Designing a minibinder against a histidine phosphatase family protein

The target is a histidine phosphatase family protein from Actinomycetota, and the sequence shown may be one domain of it. The site lies mainly toward its C-terminus, where an exposed strand and nearby helices and loops present aromatic side chains among charged ones.

Target sequence: MTGRILYLIRHGRSDFEWAGDRWASVRGEQWDPPLSDKGREQAGLLARRLRVMDLDPFIVYSSPLRRASETAEAFAREAGTTVSFDDELVEAHIGGWEGKPFEEIIESDPEVMQHIRHQRAIWHRAPDAEGGDRFRARVHDAVERLLHKHPDENLLVFAHGGVINAYVGELLALRQEMFFLPENTSLNSIDVEGDTRGVRFLNDVLHLTDPHFFE

Starting binder, 66 residues: MIKNDDLLVIRDAEGQPRVVRKEVTDGNIIYKPRVFEEDGKKYVEVTTTFKGKTRTDVYEFVEKIN

Computed backbone of the complex, before any changes:
């Protein structure tokens, strides 16, 4: 059997001024903004790119957080397919920092700037945070479970920057917790063949920078 | 098993990191990176082809992952 492709896709830009409902789980509540107008535009451009790619057969999964689900639904509507949701694809739980502006976080934890200067992830410093090791394990197990459940399909997984970093970082055996920052709607492609995984490309947003290239 | 050979870490003009494998076909899209030097600094030229259309972009070379 020839291999297939896993696409990890970061959600479009969220509405940073939204102050509505939070998403609740056994691990805690998470800030749950919808897409901004810009994010909806990005999701549309991504959807048009995905429609002209050679994806069949494929399955669509998404984090249930609104910014991810709305990005996935933009493609699913155009493709005439459905989105399956998996709670284990949500972003890292950052506890007491959920929904807080960055300035407030810096004031509450003076070591945050030192971590940024040394290219360390800051998210597991938050009070009641999930933690980097637990988060990486959760993401790895979730993505691998979906791959094993659907052995003959390409998988499109709409999720978050942290999720993409966690999965890719494990594949590449990276020590850096912040290897890269996947851009909104970035396409991150991974070969899957049996037990073998290989990065094809990361952080591709050509649909944003030259949308007519795919027309 | 993980294949890390030929992974190029690069940066765009805004400083955003990207990764590309040496010569990859993603369905009907083809990416062909080429490393070159100019004035003692390394760059990566990526040629992208889709349905006969071609574009070339130049990125800063950061590192190769093995």
């Amino acid at each position: 059997m020839t291999g297939r492709i896993l696409y990890l896709i970061r959600h479009g830009r969220s509405d940073f001024e939204w102050a509505g409902d939070r998403w609740a789980s056994v691990r805690g509540e998470q800030w749950d903004p919808p897409l901004s107008d810009k994010g909806r535009e990005q999701a549309g451009l991504l959807a048009r790119r995905l429609r002209v790619m050679d994806l069949d057969p494929f399955i669509v999964y998404s984090s249930p957080l609104r910014r991810a689900s709305e990005t996935a639904e933009a493609f699913a509507r155009e493709a005439g397919t459905t989105v399956s949701f998996d709670d284990e694809l949500v972003e890292a739980h950052i506890g007491g920092w959920e929904g807080k502006p960055f300035e407030e976080i810096i004031e509450s934890d003076p070591e945050v700037m030192q971590h940024i200067r040394h290219q360390r992830a800051i998210w597991h410093r938050a009070p009641d945070a999930e933690g980097g090791d637990r988060f990486r394990a959760r993401v790895h197990d979730a993505v691998e479970r979906l791959l094993h459940k659907h052995p003959d399909e390409n998988l499109l997984v709409f999720a978050h920057g942290g999720v993409i970093n966690a999965y890719v970082g494990e594949l590449l055996a990276l020590r850096q917790e912040m290897f890269f920052l996947p851009e909104n709607t970035s396409l991150n492609s991974i070969d899957v063949e049996g037990d073998t995984r290989g990065v094809r490309f990361l952080n591709d947003v050509l649909h944003l920078t030259d949308p007519h290239f795919f027309e | 098993m993980i294949k890390n050979d030929d992974l190029l870490v690069i940066r765009d003009a805004e400083g955003q990191p990207r990764v590309v494998r040496k010569e990859v076909t993603d369905g009907n899209i083809i990416y062909k990176p080429r490393v070159f030097e100019e004035d003692g600094k390394k760059y990566v030229e990526v040629t992208t082809t889709f349905k006969g259309k071609t574009r070339t972009d130049v990125y800063e070379f950061v590192e190769k992952i093995n």

All structures and outcomes here are computed rather than measured, so real binding may differ. Each design makes one replacement in the reference, the best binder so far, which at first is the starting sequence.

1. Binder Ile29, in a loop, rests against target Phe214. What happens to binding if we introduce Ile29 to Trp? Prediction: Binding decreases, and the reference stays. The tryptophan lies against target Arg49 and Met53 instead. It finds new partners, but its large ring may be more than this loop can comfortably accommodate.

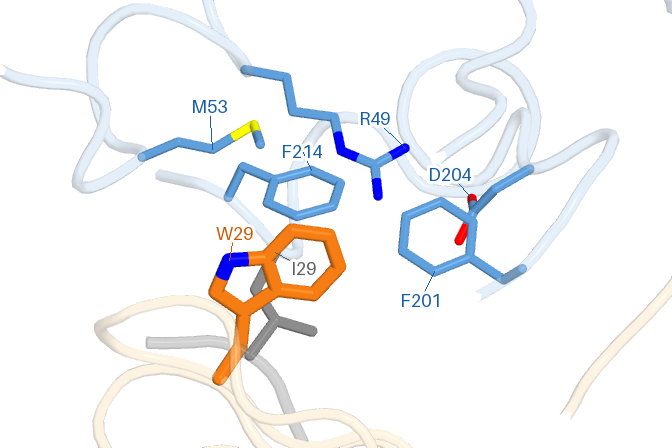
Ile29 to Trp near target Arg49, Met53 and Phe214, with the old side chain gray, the new one orange and target residues blue. Dashes in these pictures mark polar contacts in a single prediction; the text follows the consensus of the predictions, so the two can differ.

2. Binder Arg55, on strand 5, lies against target Leu206, Asp210 and Phe213 and forms a salt bridge with the aspartate. If the reference acquires Arg55 to Val, which way does binding move? Prediction: Downward, most likely, so arginine stays. Valine still touches both hydrophobic residues but loses target Asp210. Arginine probably suits this spot because it offers both a greasy stem and a charged tip.

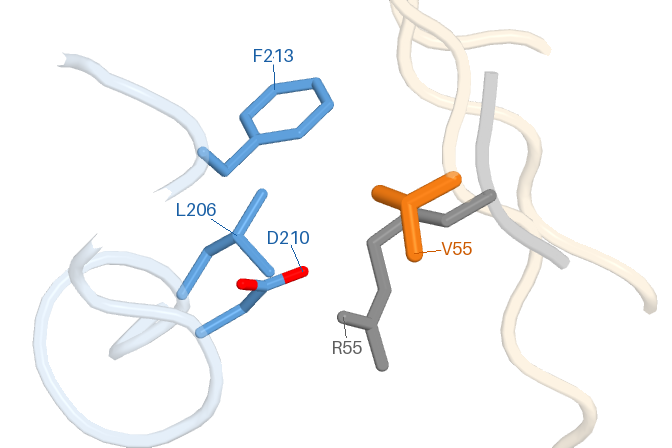
Arg55 to Val, with target Leu206, Asp210 and Phe213.

3. Binder Asp26, in a loop, hydrogen-bonds to target Tyr7, touches that ring and target Phe201, and pairs with target Arg200. Does Asp26 to Pro leave the target more firmly bound? Prediction: Yes, more firmly, and this design becomes the reference. Proline only grazes target Arg200. Elsewhere, binder Asn4 meets target Leu172 and binder Arg18 and Val20 meet target Phe201, while binder Arg21 and Tyr31 give up contacts with target Arg200 and Arg49, respectively. A stiffer loop may favor a better overall seating.

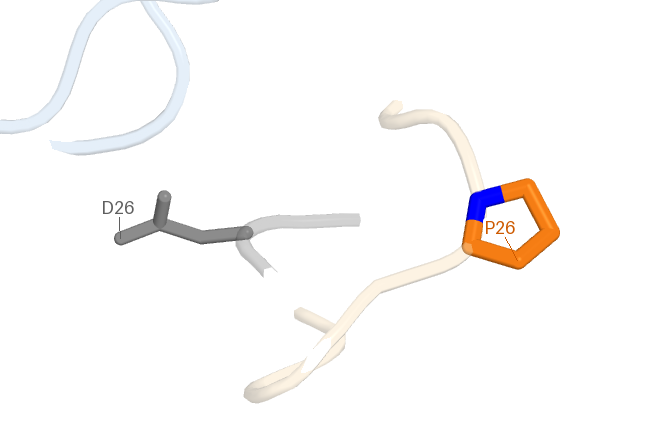
Asp26 to Pro, with the old binder laid onto the new pose and no target residue close enough to draw.

4. Binder Tyr31, on strand 3, sits against target Phe201 and hydrogen-bonds to target Asp204. What does Tyr31 to Trp do to binding? Prediction: Binding decreases sharply, and tyrosine is kept. Tryptophan touches both residues but loses the hydrogen bond. Binder Arg18 also switches its salt bridge from target Glu183 to Asp204 and leaves target Phe201 and Asn203. The larger ring, lacking a hydroxyl, seems to upset a shared polar network.

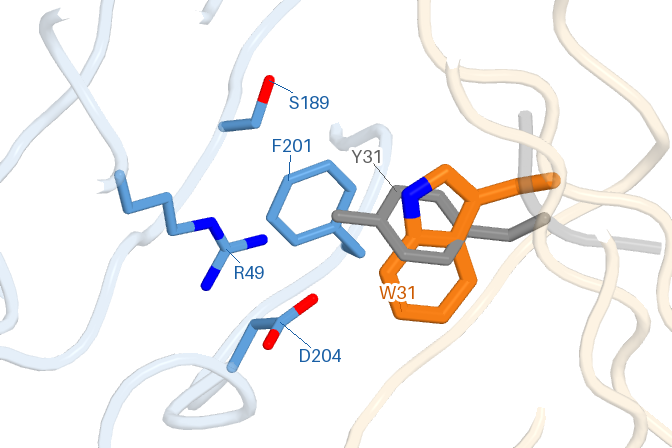
Tyr31 to Trp, with target Arg49, Phe201 and Asp204.

5. Binder Phe50, on strand 4, nestles among target Val52, Met53, Phe213 and Phe214. Suppose the reference takes on Phe50 to Leu: where does binding go? Prediction: Most likely down, so the replacement is dropped. Leucine reaches only the two phenylalanines, and several contacts shift elsewhere. The broad aromatic ring probably spans this hydrophobic patch in a way that leucine cannot.

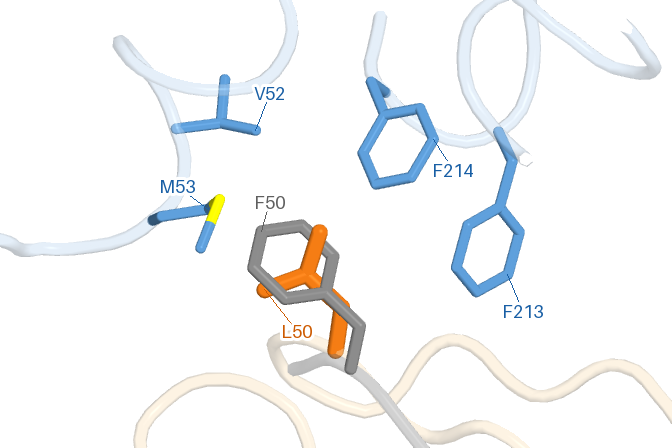
Phe50 to Leu, with target Val52, Met53, Phe213 and Phe214.

6. Binder Arg18, on strand 2, forms a salt bridge with target Glu183, leans on target Phe201 and Asn203, and hydrogen-bonds to the latter's backbone. Is the target held more firmly after Arg18 to Val? Prediction: No, far less firmly, and the reference stands. Valine keeps only the contact with target Phe201, and binder Gln16 parts from target Glu183. Losing the long reach and positive charge is the likely cost.

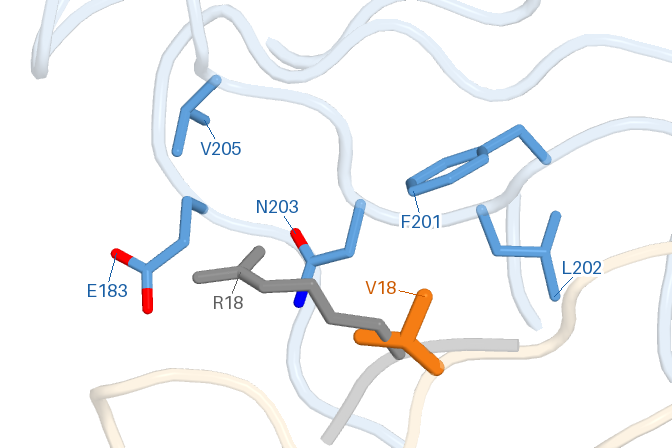
Arg18 to Val, with target Glu183, Phe201 and Asn203.

7. Binder Tyr59, on strand 5, only brushes target Phe201. What happens to binding with Tyr59 to Val? Prediction: Binding falls steeply, so tyrosine remains. Valine has no lasting contact with the target, and binder Arg18 trades target Glu183, Phe201 and Asn203 for a salt bridge with target Asp204. The tyrosine may support the binder's fold or neighboring interface residues, which would explain so large an effect from so light a contact.

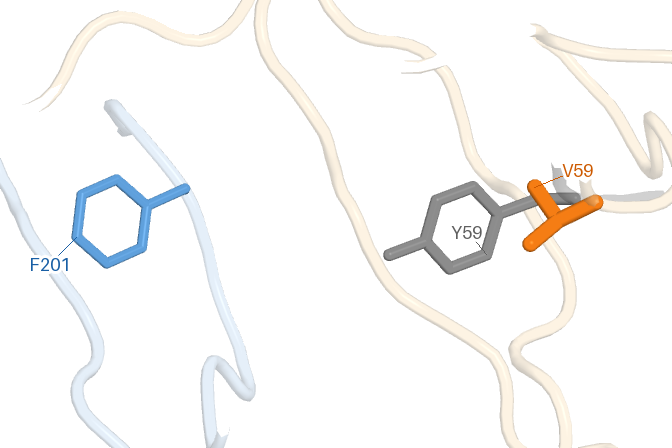
Tyr59 to Val, with target Phe201.

8. Binder Lys53, on strand 5, lies along target Phe213 and hydrogen-bonds to the backbone of target Phe213 and Glu215. In which direction would Lys53 to Ile move binding? Prediction: Far downward, most likely, and the reference is unchanged. Isoleucine still touches target Phe213 but makes neither hydrogen bond, and among other shifts binder Arg18 loses its salt bridge. Lysine's amino group probably anchors the target's C-terminal end.

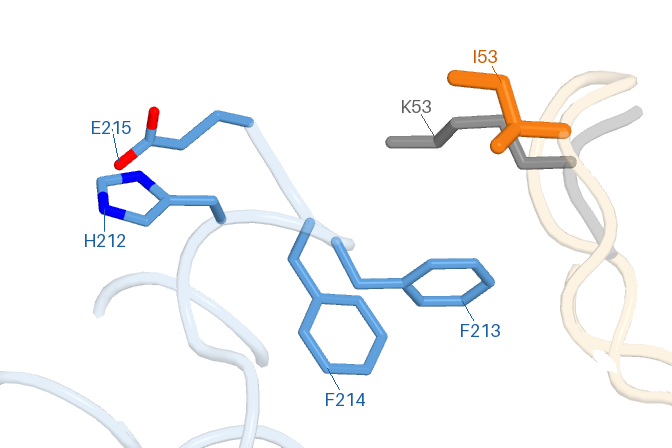
Lys53 to Ile, with target His212, Phe213, Phe214 and Glu215.

9. Binder Lys53 thus keeps its hold on target Phe213 and the nearby backbone. Does Lys53 to Leu, with its branch farther from the main chain than isoleucine's, bind the target more firmly than the reference does? Prediction: No, much less firmly, so lysine stays. Leucine also preserves the packing without the hydrogen bonds. Two differently shaped side chains faring alike points to the missing polar tip as the cause.

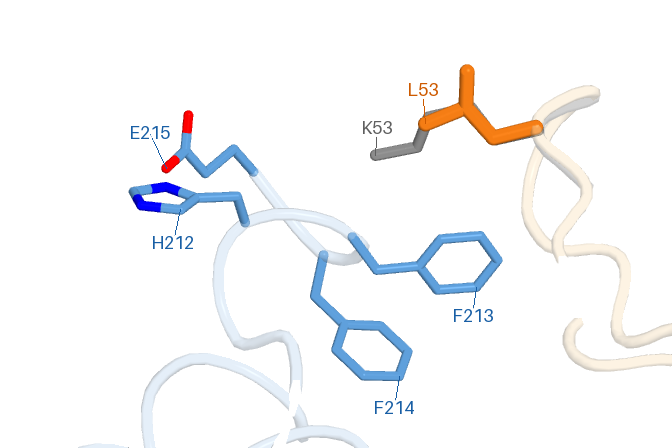
Lys53 to Leu, with target His212, Phe213, Phe214 and Glu215.

10. In the current reference, binder Ile29 touches target Phe214, and its backbone hydrogen-bonds to target Arg200. What becomes of binding if we introduce Ile29 to Pro? Prediction: Binding increases, and the new reference carries both Pro26 and Pro29. The added proline only skims target Arg49 and Arg200, while binder Arg21 exchanges a backbone hydrogen bond with target Arg200 for packing against it. These contacts do not readily explain the gain, which may come from restraining the loop.

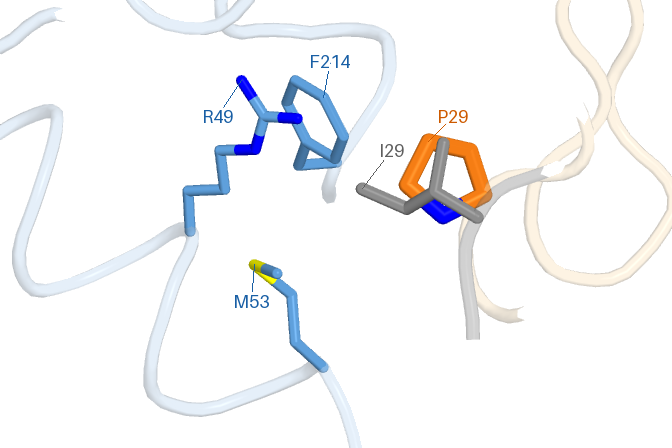
Ile29 to Pro, with target Arg49, Met53 and Phe214.

11. Binder Arg18 still links target Glu183, Phe201 and Asn203. If the reference acquires Arg18 to Lys, which way does binding move? Prediction: Probably nowhere; it stays about level, and arginine is retained. Lysine keeps the salt bridge to target Glu183, the contact with target Phe201 and the hydrogen bond to the backbone of target Asn203. Set beside valine, this suggests that a long, positive side chain is what matters.

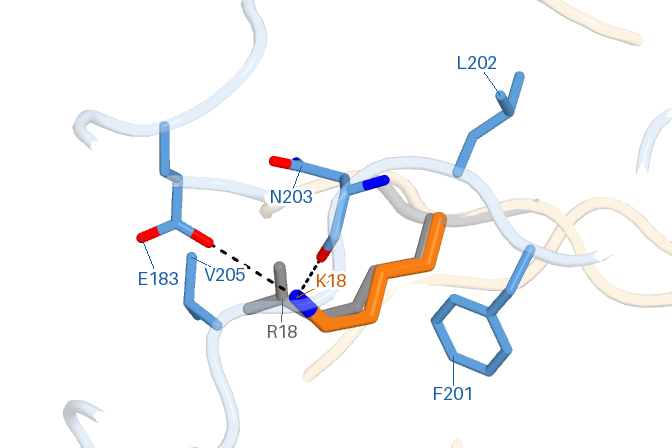
Arg18 to Lys, with target Glu183, Phe201 and Asn203.

12. Binder Arg21, on strand 2, forms a salt bridge with target Asp191, hydrogen-bonds to the backbone of target Val199, and lies against target Arg200 despite their like charges. Does Arg21 to Pro give a firmer hold? Prediction: No, a far weaker one, and the replacement is discarded. Only a faint contact with target Arg200 survives, and binder Arg18 slips off target Phe201. Any relief from repulsion is probably outweighed by the lost polar bonds, and proline may also distort the strand.

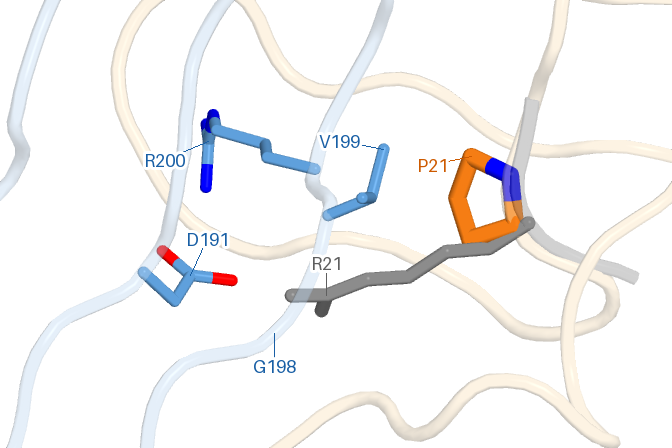
Arg21 to Pro, with target Asp191, Val199 and Arg200.

13. Binder Ile65, in the C-terminal loop, has no persistent contact with the target. How does binding respond to Ile65 to Thr? Prediction: Binding decreases, so isoleucine stays. Threonine finds no stable partner either. Binder Lys51 loses a salt bridge with target Asp54, and binder Arg21's charge is no longer close to target Arg200. Nothing at the replaced position explains the result, so the effect may be indirect.

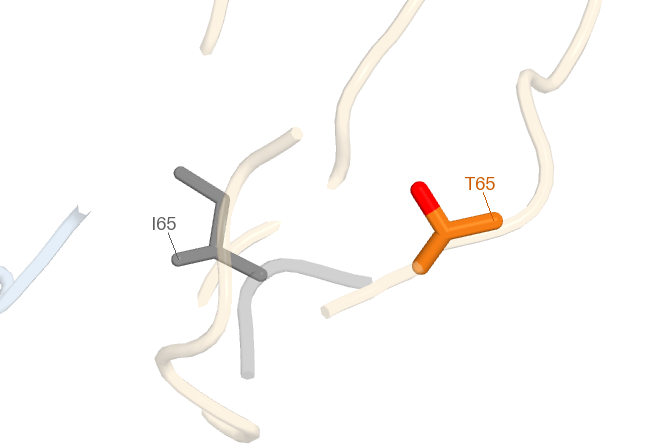
Ile65 to Thr, with the old binder laid onto the new pose and no target residue near enough to draw.

14. Binder Thr48, on strand 4, touches target Phe213. Were the reference to gain Thr48 to Ile, where would binding head? Prediction: Downward, most likely, and threonine is kept. Isoleucine reaches target Leu206 as well as Phe213, and binder Ile65 picks up target Leu174. The added contacts do not account for the decline; perhaps a small, polar residue fits this spot better.

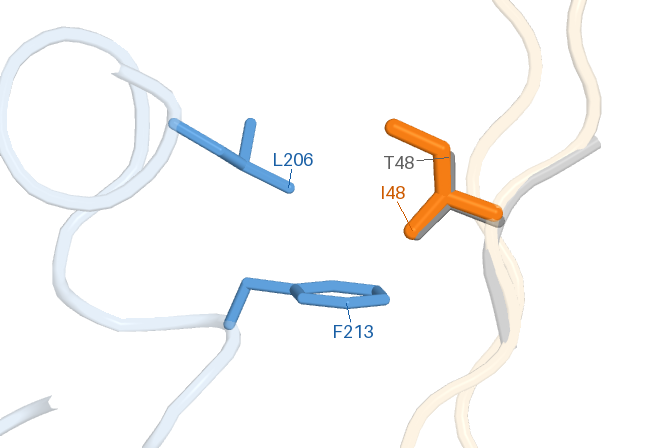
Thr48 to Ile, with target Leu206 and Phe213.

15. Binder Arg55 still lies across target Leu206 and Phe213 and pairs with target Asp210. Is the target bound more firmly with Arg55 to Met, a long but uncharged side chain? Prediction: No, far less firmly, and the reference holds. This design cannot be placed on the target with confidence, so its contacts are unknown. Together with the valine result, it suggests that hydrophobic length cannot stand in for the salt bridge.

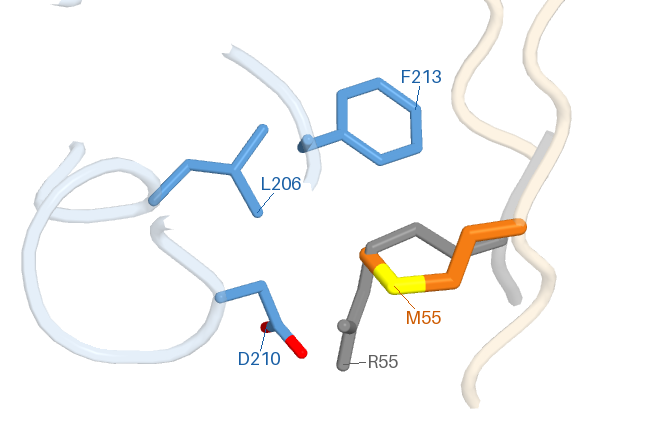
Arg55 to Met, with target Leu206, Asp210 and Phe213.

16. With both loop prolines in place, binder Lys53 rests on target Phe213 and hydrogen-bonds to the backbone of target His212 and Glu215. What happens if we introduce Lys53 to Leu in this setting? Prediction: Binding drops sharply, and lysine remains. Leucine touches target His212 and Phe213 without hydrogen bonding, and binder Thr48 loses target Phe213. The need for lysine's amino group appears to carry over from the earlier reference.

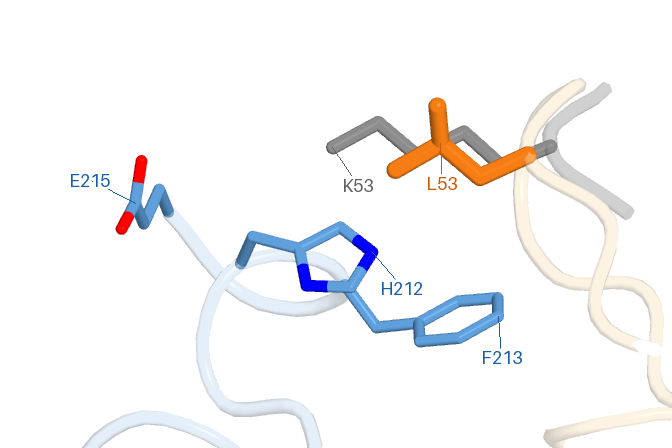
Lys53 to Leu, with target His212, Phe213 and Glu215.

17. Binder Thr54, on strand 5, makes only glancing contact with target Phe213. Which way does binding go if the reference acquires Thr54 to Ile? Prediction: Most likely down, so the replacement is left behind. Isoleucine's contact is just as faint, and neighboring binder Arg55 fits less closely against target Asp210, though their salt bridge persists. Disturbing that neighbor is a possible cause, but the contacts offer little evidence.

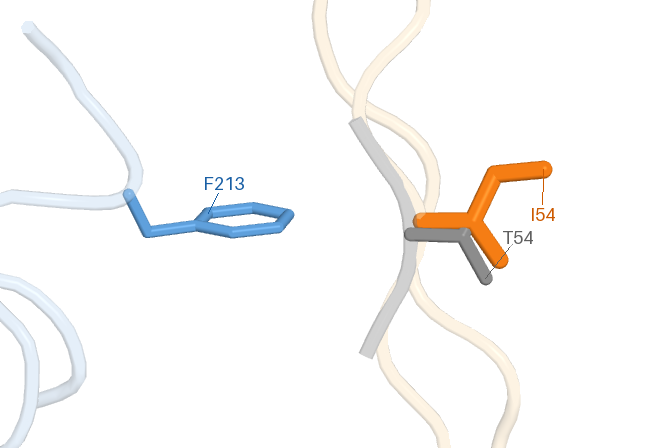
Thr54 to Ile, with target Phe213.

18. Binder Pro17, on strand 2, sits against target Phe180, and its backbone hydrogen-bonds to target Asn203. Does Pro17 to Ile leave the target more firmly bound? Prediction: Yes, more firmly, and this design becomes the reference. Isoleucine keeps both interactions, and the backbone of binder Asn66 gains a hydrogen bond to target Gln176. Beta-branched residues generally suit strands better than proline does, so isoleucine may steady the strand while still covering the aromatic ring.

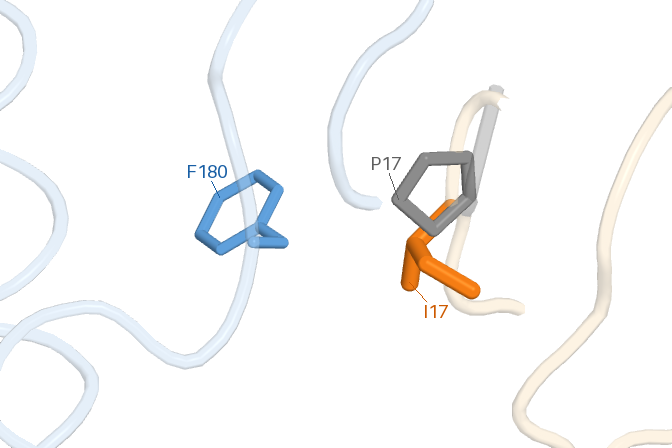
Pro17 to Ile, with target Phe180.

The best design overall combines Pro17 to Ile, Asp26 to Pro and Ile29 to Pro. It is predicted to bind far better than the starting binder, and its interface is modelled with confidence.

Final sequence: MIKNDDLLVIRDAEGQIRVVRKEVTPGNPIYKPRVFEEDGKKYVEVTTTFKGKTRTDVYEFVEKIN

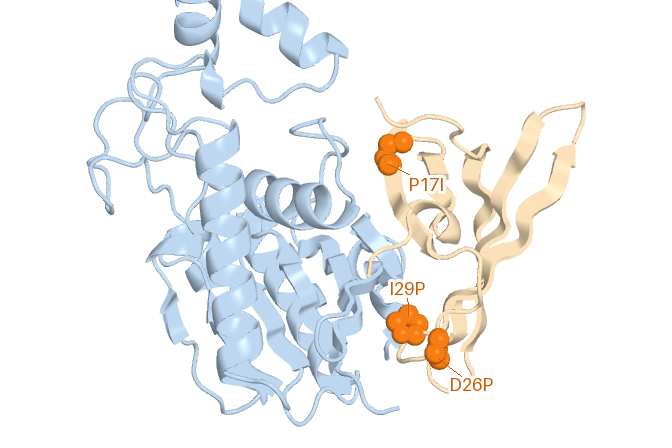
The whole final complex, with the target pale blue, the binder pale orange and the side chains that differ from the start as orange spheres.

For this target, the predictions favor long, positive side chains that both pack and make polar bonds. Binder position 18 takes arginine or lysine to reach target Glu183 and the backbone of target Asn203. Binder Arg21 pairs with target Asp191, binder Arg55 pairs with target Asp210, and binder Lys53 holds the target's C-terminal backbone.

Around these, the predictions favor well-fitted rings: binder Phe50 across target Val52, Phe213 and Phe214, binder Tyr31 against target Phe201 and Asp204, and binder Tyr59 in what seems a supporting role. They also prefer isoleucine to proline at binder strand position 17, facing target Phe180, and proline at binder loop positions 26 and 29, probably for the shape it imposes.

In the binder, the predictions argue against hydrophobic replacements for the positive residues, proline at position 21, tryptophan at 29 or 31, and smaller aliphatic side chains at 50 or 59. They also favor leaving Thr48, Thr54 and Ile65 as they are, even where a replacement adds contacts or the residue seems to have little to do with the target.